# Fitting a nanobody to a MoaD/ThiS family protein

A surface that mixes nonpolar side chains, charged groups and flexible loops poses a difficult chemical problem. A binder must cover the nonpolar parts while compensating each polar group for the water it displaces. Our target, a MoaD/ThiS family protein from Pelotomaculum, offers such a surface, and our binder is a nanobody (VHH). All structures and binding effects here come from calculation, not from experiment.

Target sequence: MIVLELYPPLEFKNGERKKCLAGRPEGVSAANLLEEVLQEINSSSGLACRPEDMLLVVDGRAAGGDFKVMDGQTVKIMLMAMGG

Starting nanobody: QVKLEESGGGLVQAGGSLRLSCAASGRTSSSYQIGWFRQTPGKERELVAAISWSRGSTHYADSVKGRFTISRDNAKSTVYLQMNSLKPEDTAVYYCAAIDWGSSASYWGPGTQVTVSS

Predicted starting complex, target first:
Amino acid sequence: MIVLELYPPLEFKNGERKKCLAGRPEGVSAANLLEEVLQEINSSSGLACRPEDMLLVVDGRAAGGDFKVMDGQTVKIMLMAMGG
Amino acid sequence: QVKLEESGGGLVQAGGSLRLSCAASGRTSSSYQIGWFRQTPGKERELVAAISWSRGSTHYADSVKGRFTISRDNAKSTVYLQMNSLKPEDTAVYYCAAIDWGSSASYWGPGTQVTVSS
């Protein structure tokens, strides 16, 4: 099981910020995982969410696109802000 | 492919300032994010601040907001961390990291020690 944790202003369509995903026995790349997550983020208000504006931290380590996320890990997803 | 080298660490009294530099050499791309992490003995690395190479968007850990500023100079391929109002709790080895969304790679510098005396 992979735990997703979104930091404000990001939220899932149901308004929650935590979600557990079905496990991936062979792992999943951070890029593919983020693509799945972006489809579930509440963006109906026009919030622009692009991969280059996101920071992914997996168990305290920054994750590049091909980083393999494994079962039992927690992925924290943050939107980087323009101007600070 | 990208090589990172930190500089600017050292010993400073509480309330003082330091500026860390992270010089990147080799191939860079618009998909890179550059981050500063820090680590104390016996603890995991924690994110301090990050900046996107292309747009300059930033993120700060709550513990450093208002005191630290991350910036970039794309012409020099260098990212800076300006650290003001330093506290003894900021004492750590600071690492620069580059995250390439276009490949499997993340790159880390060797680290620089920052020591804040009370």
């Amino acid at each position: 099981m992979i735990v997703l944790e979104l930091y404000p202003p990001l939220e899932f369509k149901n308004g929650e910020r935590k979600k557990c995903l079905a496990g991936r026995p062979e792992g999943v790349s951070a890029a593919n995982l983020l693509e799945e997550v972006l489809q579930e983020i509440n963006s109906s208000s026009g919030l622009a969410c692009r991969p280059e504006d996101m920071l992914l931290v997996v168990d305290g380590r920054a994750a590049g696109g091909d980083f393999k996320v494994m079962d039992g890990q927690t992925v924290k997803i943050m939107l980087m802000a323009m101007g600070g | 492919q990208v090589k990172l080298e930190e500089s600017g660490g050292g010993l400073v009294q509480a309330g003082g300032s330091l500026r860390l530099s992270c010089a990147a050499s080799g191939r860079t791309s618009s998909s890179y994010q550059i981050g500063w992490f820090r680590q104390t003995p016996g603890k995991e690395r924690e994110l301090v601040a990050a900046i996107s190479w292309s747009r300059g968007s930033t993120h700060y850990a709550d513990s450093v907001k208002g005191r630290f500023t991350i910036s970039r100079d794309n012409a020099k391929s260098t990212v800076y961390l300006q650290m003001n109002s330093l506290k003894p709790e900021d004492t750590a080895v600071y690492y620069c990291a580059a995250i390439d969304w276009g490949s499997s790679a993340s790159y880390w510098g060797p680290g620089t020690q920052v020591t804040v005396s009370s």

Numbering runs sequentially along each chain and follows no antibody scheme. Every change is in the binder, and each design is built on and compared with the baseline, the best design so far. The first baseline is the starting nanobody, which has no reliably predicted position on the target.

## The three CDR loops

Ser57→Asp, in CDR2, ranks lower than the starting nanobody. It replaces a small hydroxyl side chain with a negatively charged one. Neither version docks convincingly, so no contact can explain the difference.

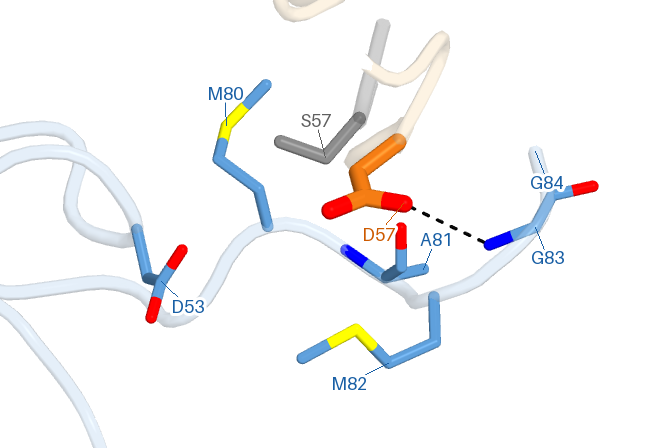
Ser57→Asp near target Asp53 and Met80 to Gly84, with the old side chain gray, the new one orange and target residues blue. In every panel, a dashed line is a polar contact in that particular model; the description keeps to bonds found in a majority of the models.

Gln33→Arg + Arg55→Gly + Ser57→Thr also scores below the baseline. This design adds a positive charge to CDR1, removes one from CDR2 and puts a branched side chain at position 57. The binding geometry remains unresolved.

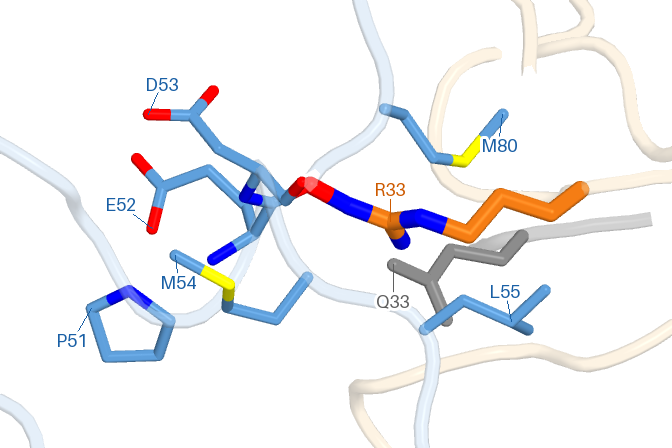
Gln33→Arg with target Pro51 to Leu55 and Met80.

Arg55→Ser + Asp100→Ser + Trp101→Tyr is disfavored by the calculation. Serines replace a charge in CDR2 and another in CDR3, and the aromatic ring at position 101 shrinks. Again there is no dependable complex to interpret.

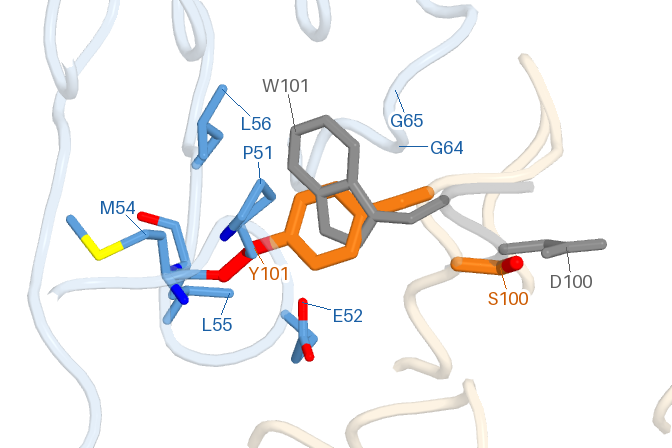
Trp101→Tyr and Asp100→Ser with target Pro51, Glu52, Met54 to Leu56, Gly64 and Gly65.

Ile51→Phe + Thr58→Ile + Trp101→Tyr ranks lower. CDR2 becomes more hydrophobic, but the nanobody still finds no clear placement. This design and the previous one both give up Trp101, though neither tests that loss alone.

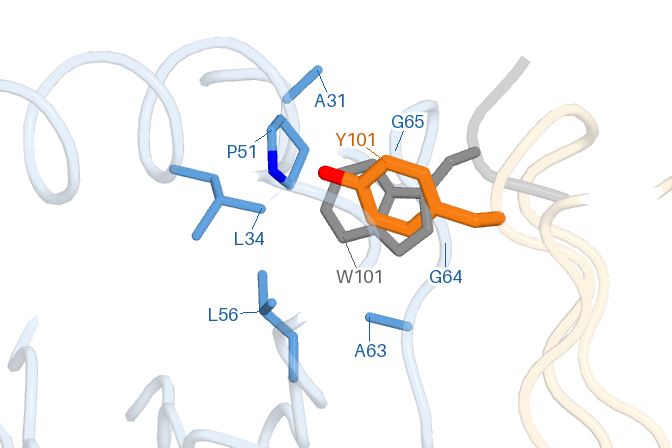
Trp101→Tyr with target Ala31, Leu34, Pro51, Leu56 and Ala63 to Gly65.

## CDR2 and the target's C-terminal strand

Thr58→Ile + His59→Trp is predicted to stabilize the complex and becomes the baseline. A credible binding geometry now appears. Binder Trp59 lies against target Tyr7, Met78 and Met80, while binder Ile58 forms a backbone-to-backbone hydrogen bond with target Ala81.

A broad indole suits aromatic and methionine neighbors, and plausibly covers them better than the smaller, more polar histidine. The hydrogen bond needs no particular side chain, although isoleucine's preference for extended backbone may help. Both changes carry forward, and their contributions cannot be separated.

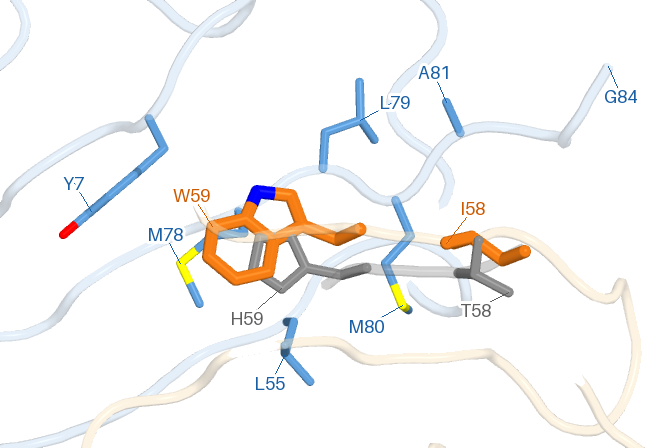
His59→Trp and Thr58→Ile with target Tyr7, Leu55, Met78 to Ala81 and Gly84.

## Loop contacts around the central strands

Ser52→Thr + Ser104→Asp + Ser106→Pro scores below the new baseline, and the defined geometry is lost. In the baseline, binder Ser52 only grazes target Glu52, Asp53 and Met80. In CDR3, Ser104 rests against target Asp66, and Ser106 touches target Ala62 and hydrogen bonds to its backbone. An aspartate at 104 could repel target Asp66, and proline can donate no hydrogen bond. Either might contribute to the result.

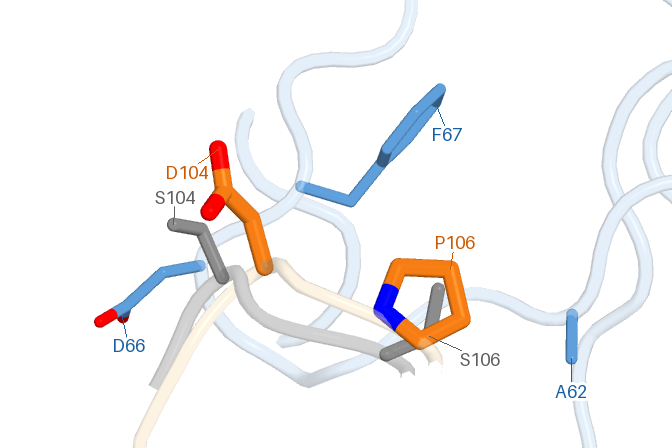
Ser104→Asp and Ser106→Pro with target Ala62, Asp66 and Phe67.

Gly56→Ser is predicted to destabilize the complex. This CDR2 glycine has no consistent target contact, and serine merely brushes target Ala81, Met82 and Gly83. Meanwhile, binder Arg55 stops packing against target Asp53. Glycine may permit a loop shape that positions its neighbor, so a residue can matter without touching the target.

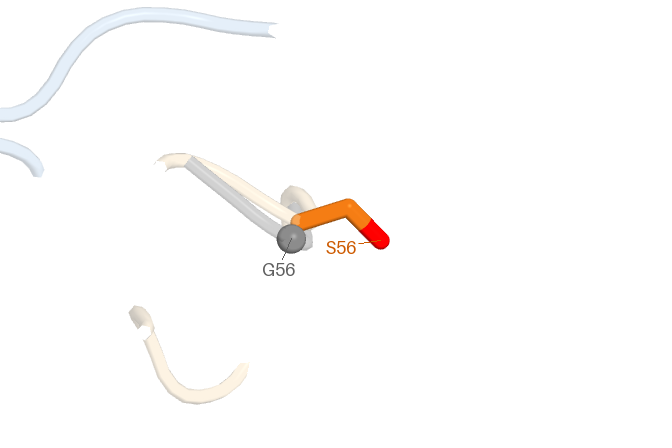
Gly56→Ser, with no target residue close enough to be drawn.

Gln33→Lys ranks higher and joins the baseline. In CDR1, glutamine hydrogen bonds to the backbone of target Glu52 and Met54 and lies against target Leu55 and Met80. Lysine keeps that packing, extends it to target Glu52, and bonds to the backbone of target Pro51 and Met54. The gain comes despite lost packing between binder Arg55 and target Glu52, and between binder Ser106 and target Ala62.

Lysine probably fits because its hydrocarbon stem can cross nonpolar residues while its charged tip reaches backbone carbonyls in an acidic loop. The earlier arginine at this position came with other changes and no reliable geometry, so it offers no fair comparison.

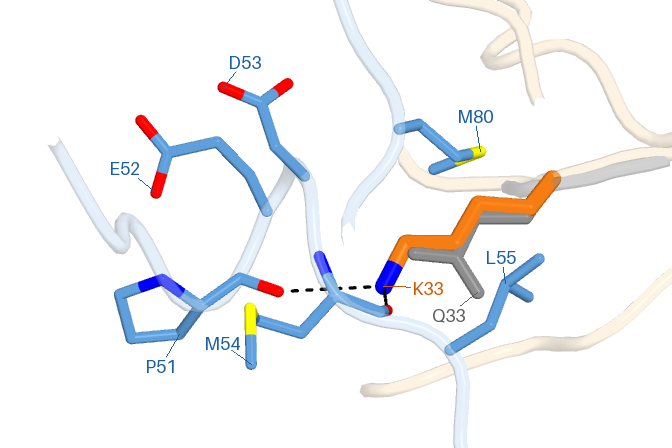
Gln33→Lys with target Pro51 to Leu55 and Met80.

Ser106→Ile is disfavored by the calculation. Serine by now makes only glancing contact with target Ala62, whereas isoleucine sits against target Ala62 and Ala63, and binder Leu47 gains contact with target Val57. However, binder Lys33 loses its hydrogen bond to target Pro51, and binder Arg55 its packing with target Asp53. The local gain seems to be paid for elsewhere in the interface.

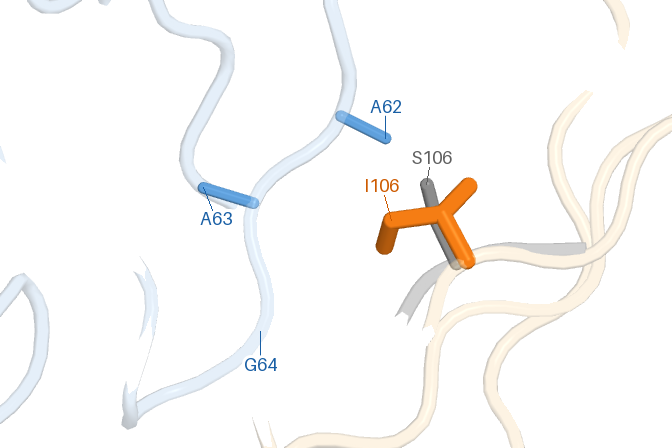
Ser106→Ile with target Ala62, Ala63 and Gly64.

Ile51→Tyr ranks lower. Both side chains at this CDR2 position scarcely reach target Met80, and the differences appear elsewhere. Binder Leu47, Ser52 and Arg55 gain packing with target Leu55, Met80 and Glu52, respectively. But binder Arg55 leaves target Met82, and hydrogen bonds break between binder Lys33 and target Pro51 and between binder Ser57 and target Asp53. The bulky ring may shift CDR2, trading polar contacts for less useful packing.

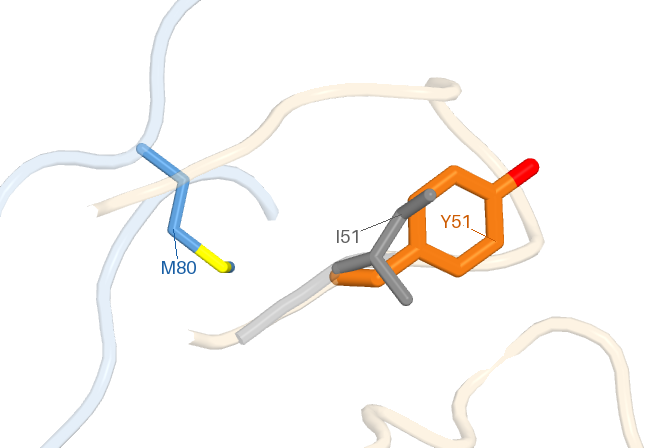
Ile51→Tyr with target Met80.

## CDR2 and the charges around target Asp53

Arg55→Lys + Ser57→Asp + Ser106→Ile scores far below the baseline. Binder Arg55 forms a salt bridge with target Asp53 and packs against it and target Met82. Lysine loses these contacts yet stays near the positive charge of target Arg50. Binder Asp57 keeps serine's packing along target Met80 to Met82 and bonds to the Met82 backbone, but a hydrogen bond to target Asp53 gives way to neighboring negative charges.

Binder Ile106 and Leu47 add nonpolar contacts, while Lys33 loses its hold on target Pro51, Glu52 and Leu55. A likely reading is that the design brings an acid toward target Asp53 just as it removes the compensating salt bridge.

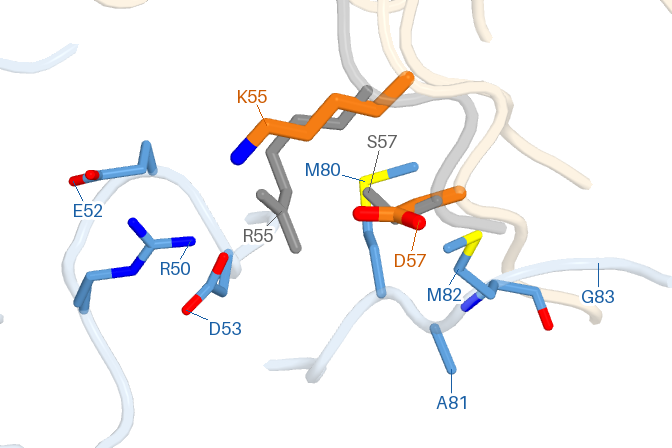
Ser57→Asp and Arg55→Lys with target Arg50, Glu52, Asp53 and Met80 to Gly83.

Ser52→Arg + Ser57→Asp + Ser106→Ile ranks far higher, and all three changes enter the baseline. Where binder Ser52 just grazes target Met80, arginine forms a salt bridge with target Asp53 and a hydrogen bond to the target Glu52 backbone. Binder Arg55 keeps its own salt bridge to that aspartate, though it loses packing there, and Lys33 shifts a backbone hydrogen bond from target Pro51 to Glu52.

Binder Ile106 meets target Ala62, and Leu47 meets target Val57. Some like charges are close: binder Asp57 again sits near target Asp53, and framework Glu44 approaches target Asp59. Since the previous design also carries Asp57 and Ile106, the contrast points to the arginines at 52 and 55, whose charge may make the added acid tolerable.

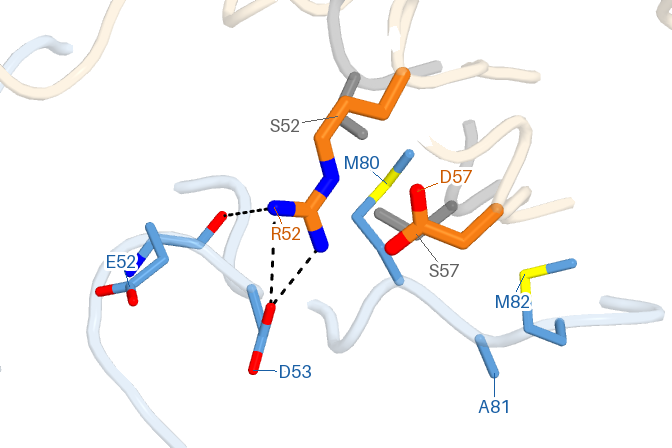
Ser57→Asp and Ser52→Arg with target Glu52, Asp53 and Met80 to Ala81 and Met82.

Arg52→Ser is predicted to destabilize the complex severely. Serine cannot replace the salt bridge to target Asp53 and the bond to the target Glu52 backbone, and the nanobody no longer has a reliable placement. This single reversion shows that the baseline depends on Arg52. Length and charge probably both count, especially with binder Asp57 nearby.

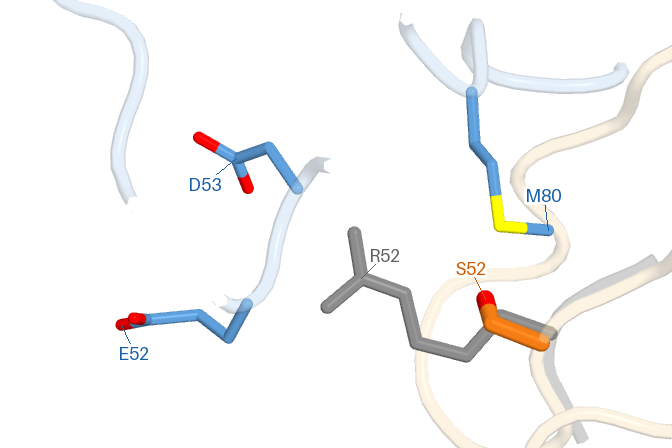
Arg52→Ser with target Glu52, Asp53 and Met80.

## The nonpolar contacts of CDR2 and CDR3

Ile58→Thr + Trp59→His + Trp101→Leu is strongly disfavored, leaving no trustworthy geometry. In the baseline, binder Ile58 pairs with the backbone of target Ala81 and touches Gly84, while binder Trp59 covers target Tyr7 and Met78. Binder Trp101 nestles among target Ala30, Ala31, Leu34, Pro51, Leu56 and Ala63 to Gly65, with a backbone-to-backbone bond to Gly65. Leucine is hydrophobic too, but probably too small to fill that pocket. With CDR2 also changed, we cannot apportion the loss.

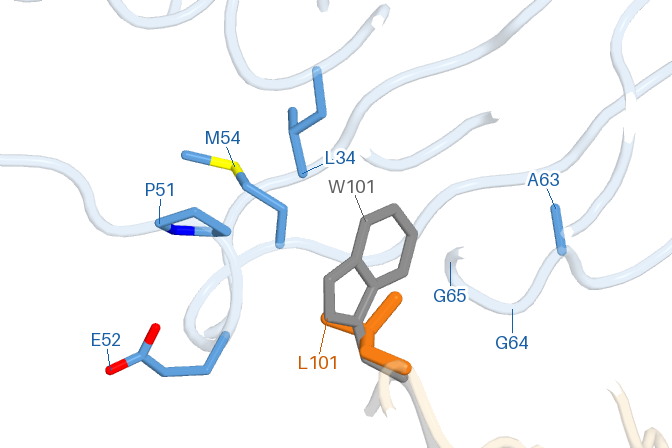
Trp101→Leu with target Leu34, Pro51, Glu52, Met54 and Ala63 to Gly65.

Ala50→Leu + Ile51→Pro + Asp57→Pro ranks far lower, and its docking is uncertain. In the baseline, binder Ala50 rests on target Met80, Ile51 hardly reaches it, and Asp57 runs along target Met80 to Met82. Leucine may crowd the methionine, while the prolines restrict the backbone and remove its amide hydrogens, possibly distorting CDR2.

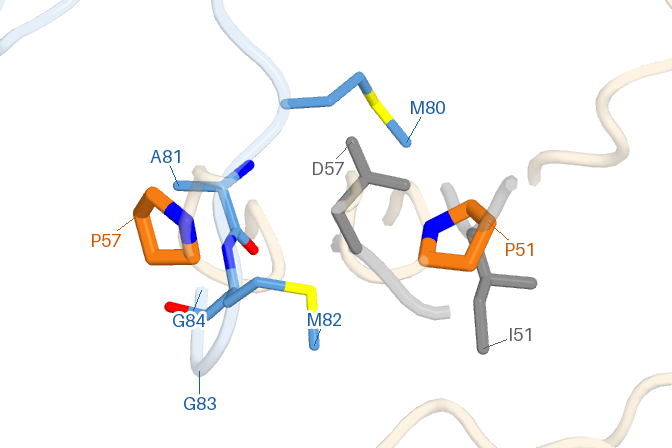
Asp57→Pro and Ile51→Pro, laid onto the earlier design's pose, with target Met80 to Gly84.

Ile51→Gly + Ile99→Arg scores far below the baseline and also lacks a dependable placement. Binder Ile99, in CDR3, packs against target Leu55 and Ala62, a nonpolar setting where burying arginine's charge would be costly. Glycine at 51 gives up little target contact but may remove internal support from CDR2. Either explanation could apply.

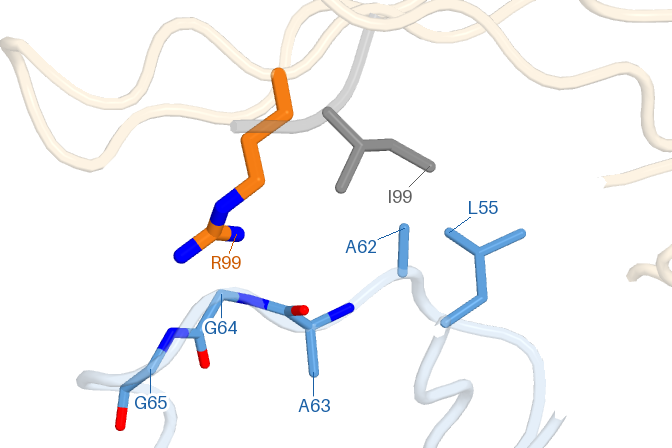
Ile99→Arg, laid onto the earlier design's pose, with target Leu55 and Ala62 to Gly65.

## What this surface asks of a binder

The best design overall carries Gln33→Lys + Ser52→Arg + Ser57→Asp + Thr58→Ile + His59→Trp + Ser106→Ile. It ranks far higher than the starting nanobody, and its interface is predicted with confidence.

Final nanobody: QVKLEESGGGLVQAGGSLRLSCAASGRTSSSYKIGWFRQTPGKERELVAAIRWSRGDIWYADSVKGRFTISRDNAKSTVYLQMNSLKPEDTAVYYCAAIDWGSSAIYWGPGTQVTVSS

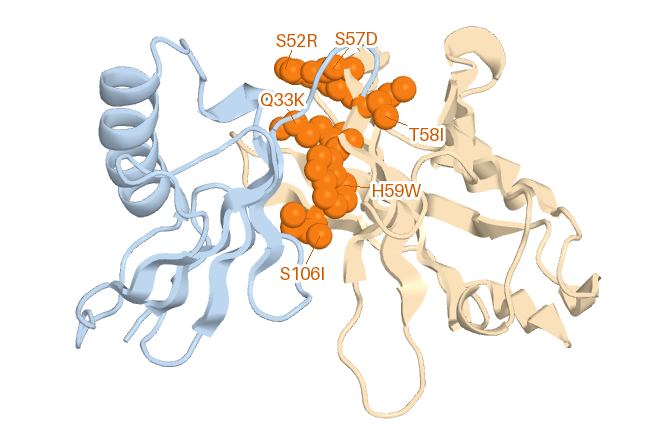
The whole final complex, with the target pale blue, the binder pale orange and side chains that differ from the start as orange spheres.

The predictions favor long, positively charged side chains facing the target's acidic loop. Binder Lys33 and Arg52 each have support from a single change, and Arg55 joins Arg52 at target Asp53.

They also favor broad nonpolar coverage, although the evidence here comes from combined changes and modelled contacts. Binder Trp59 covers target Tyr7 and Met78, Trp101 fills the pocket around target Leu34 and Leu56, and Ala50 and Ile99 meet target Met80 and Leu55. Framework Phe37 and Leu47 cover target Val57. Binder Ile58 and Ser104 add hydrogen bonds to the target backbone, at Ala81 and at Gly65 and Asp66, respectively.

The calculations suggest keeping binder Gly56 and Ile51, and avoiding prolines in CDR2, smaller replacements for the tryptophans, charge at position 99 and an uncompensated acid near target Asp53. Binder Asp57 and Ile106 are present in the best design, but each ranks lower when tried alone on an earlier baseline, so neither is an established benefit. Extra packing is generally disfavored here when it costs polar contacts with the target's acidic loop.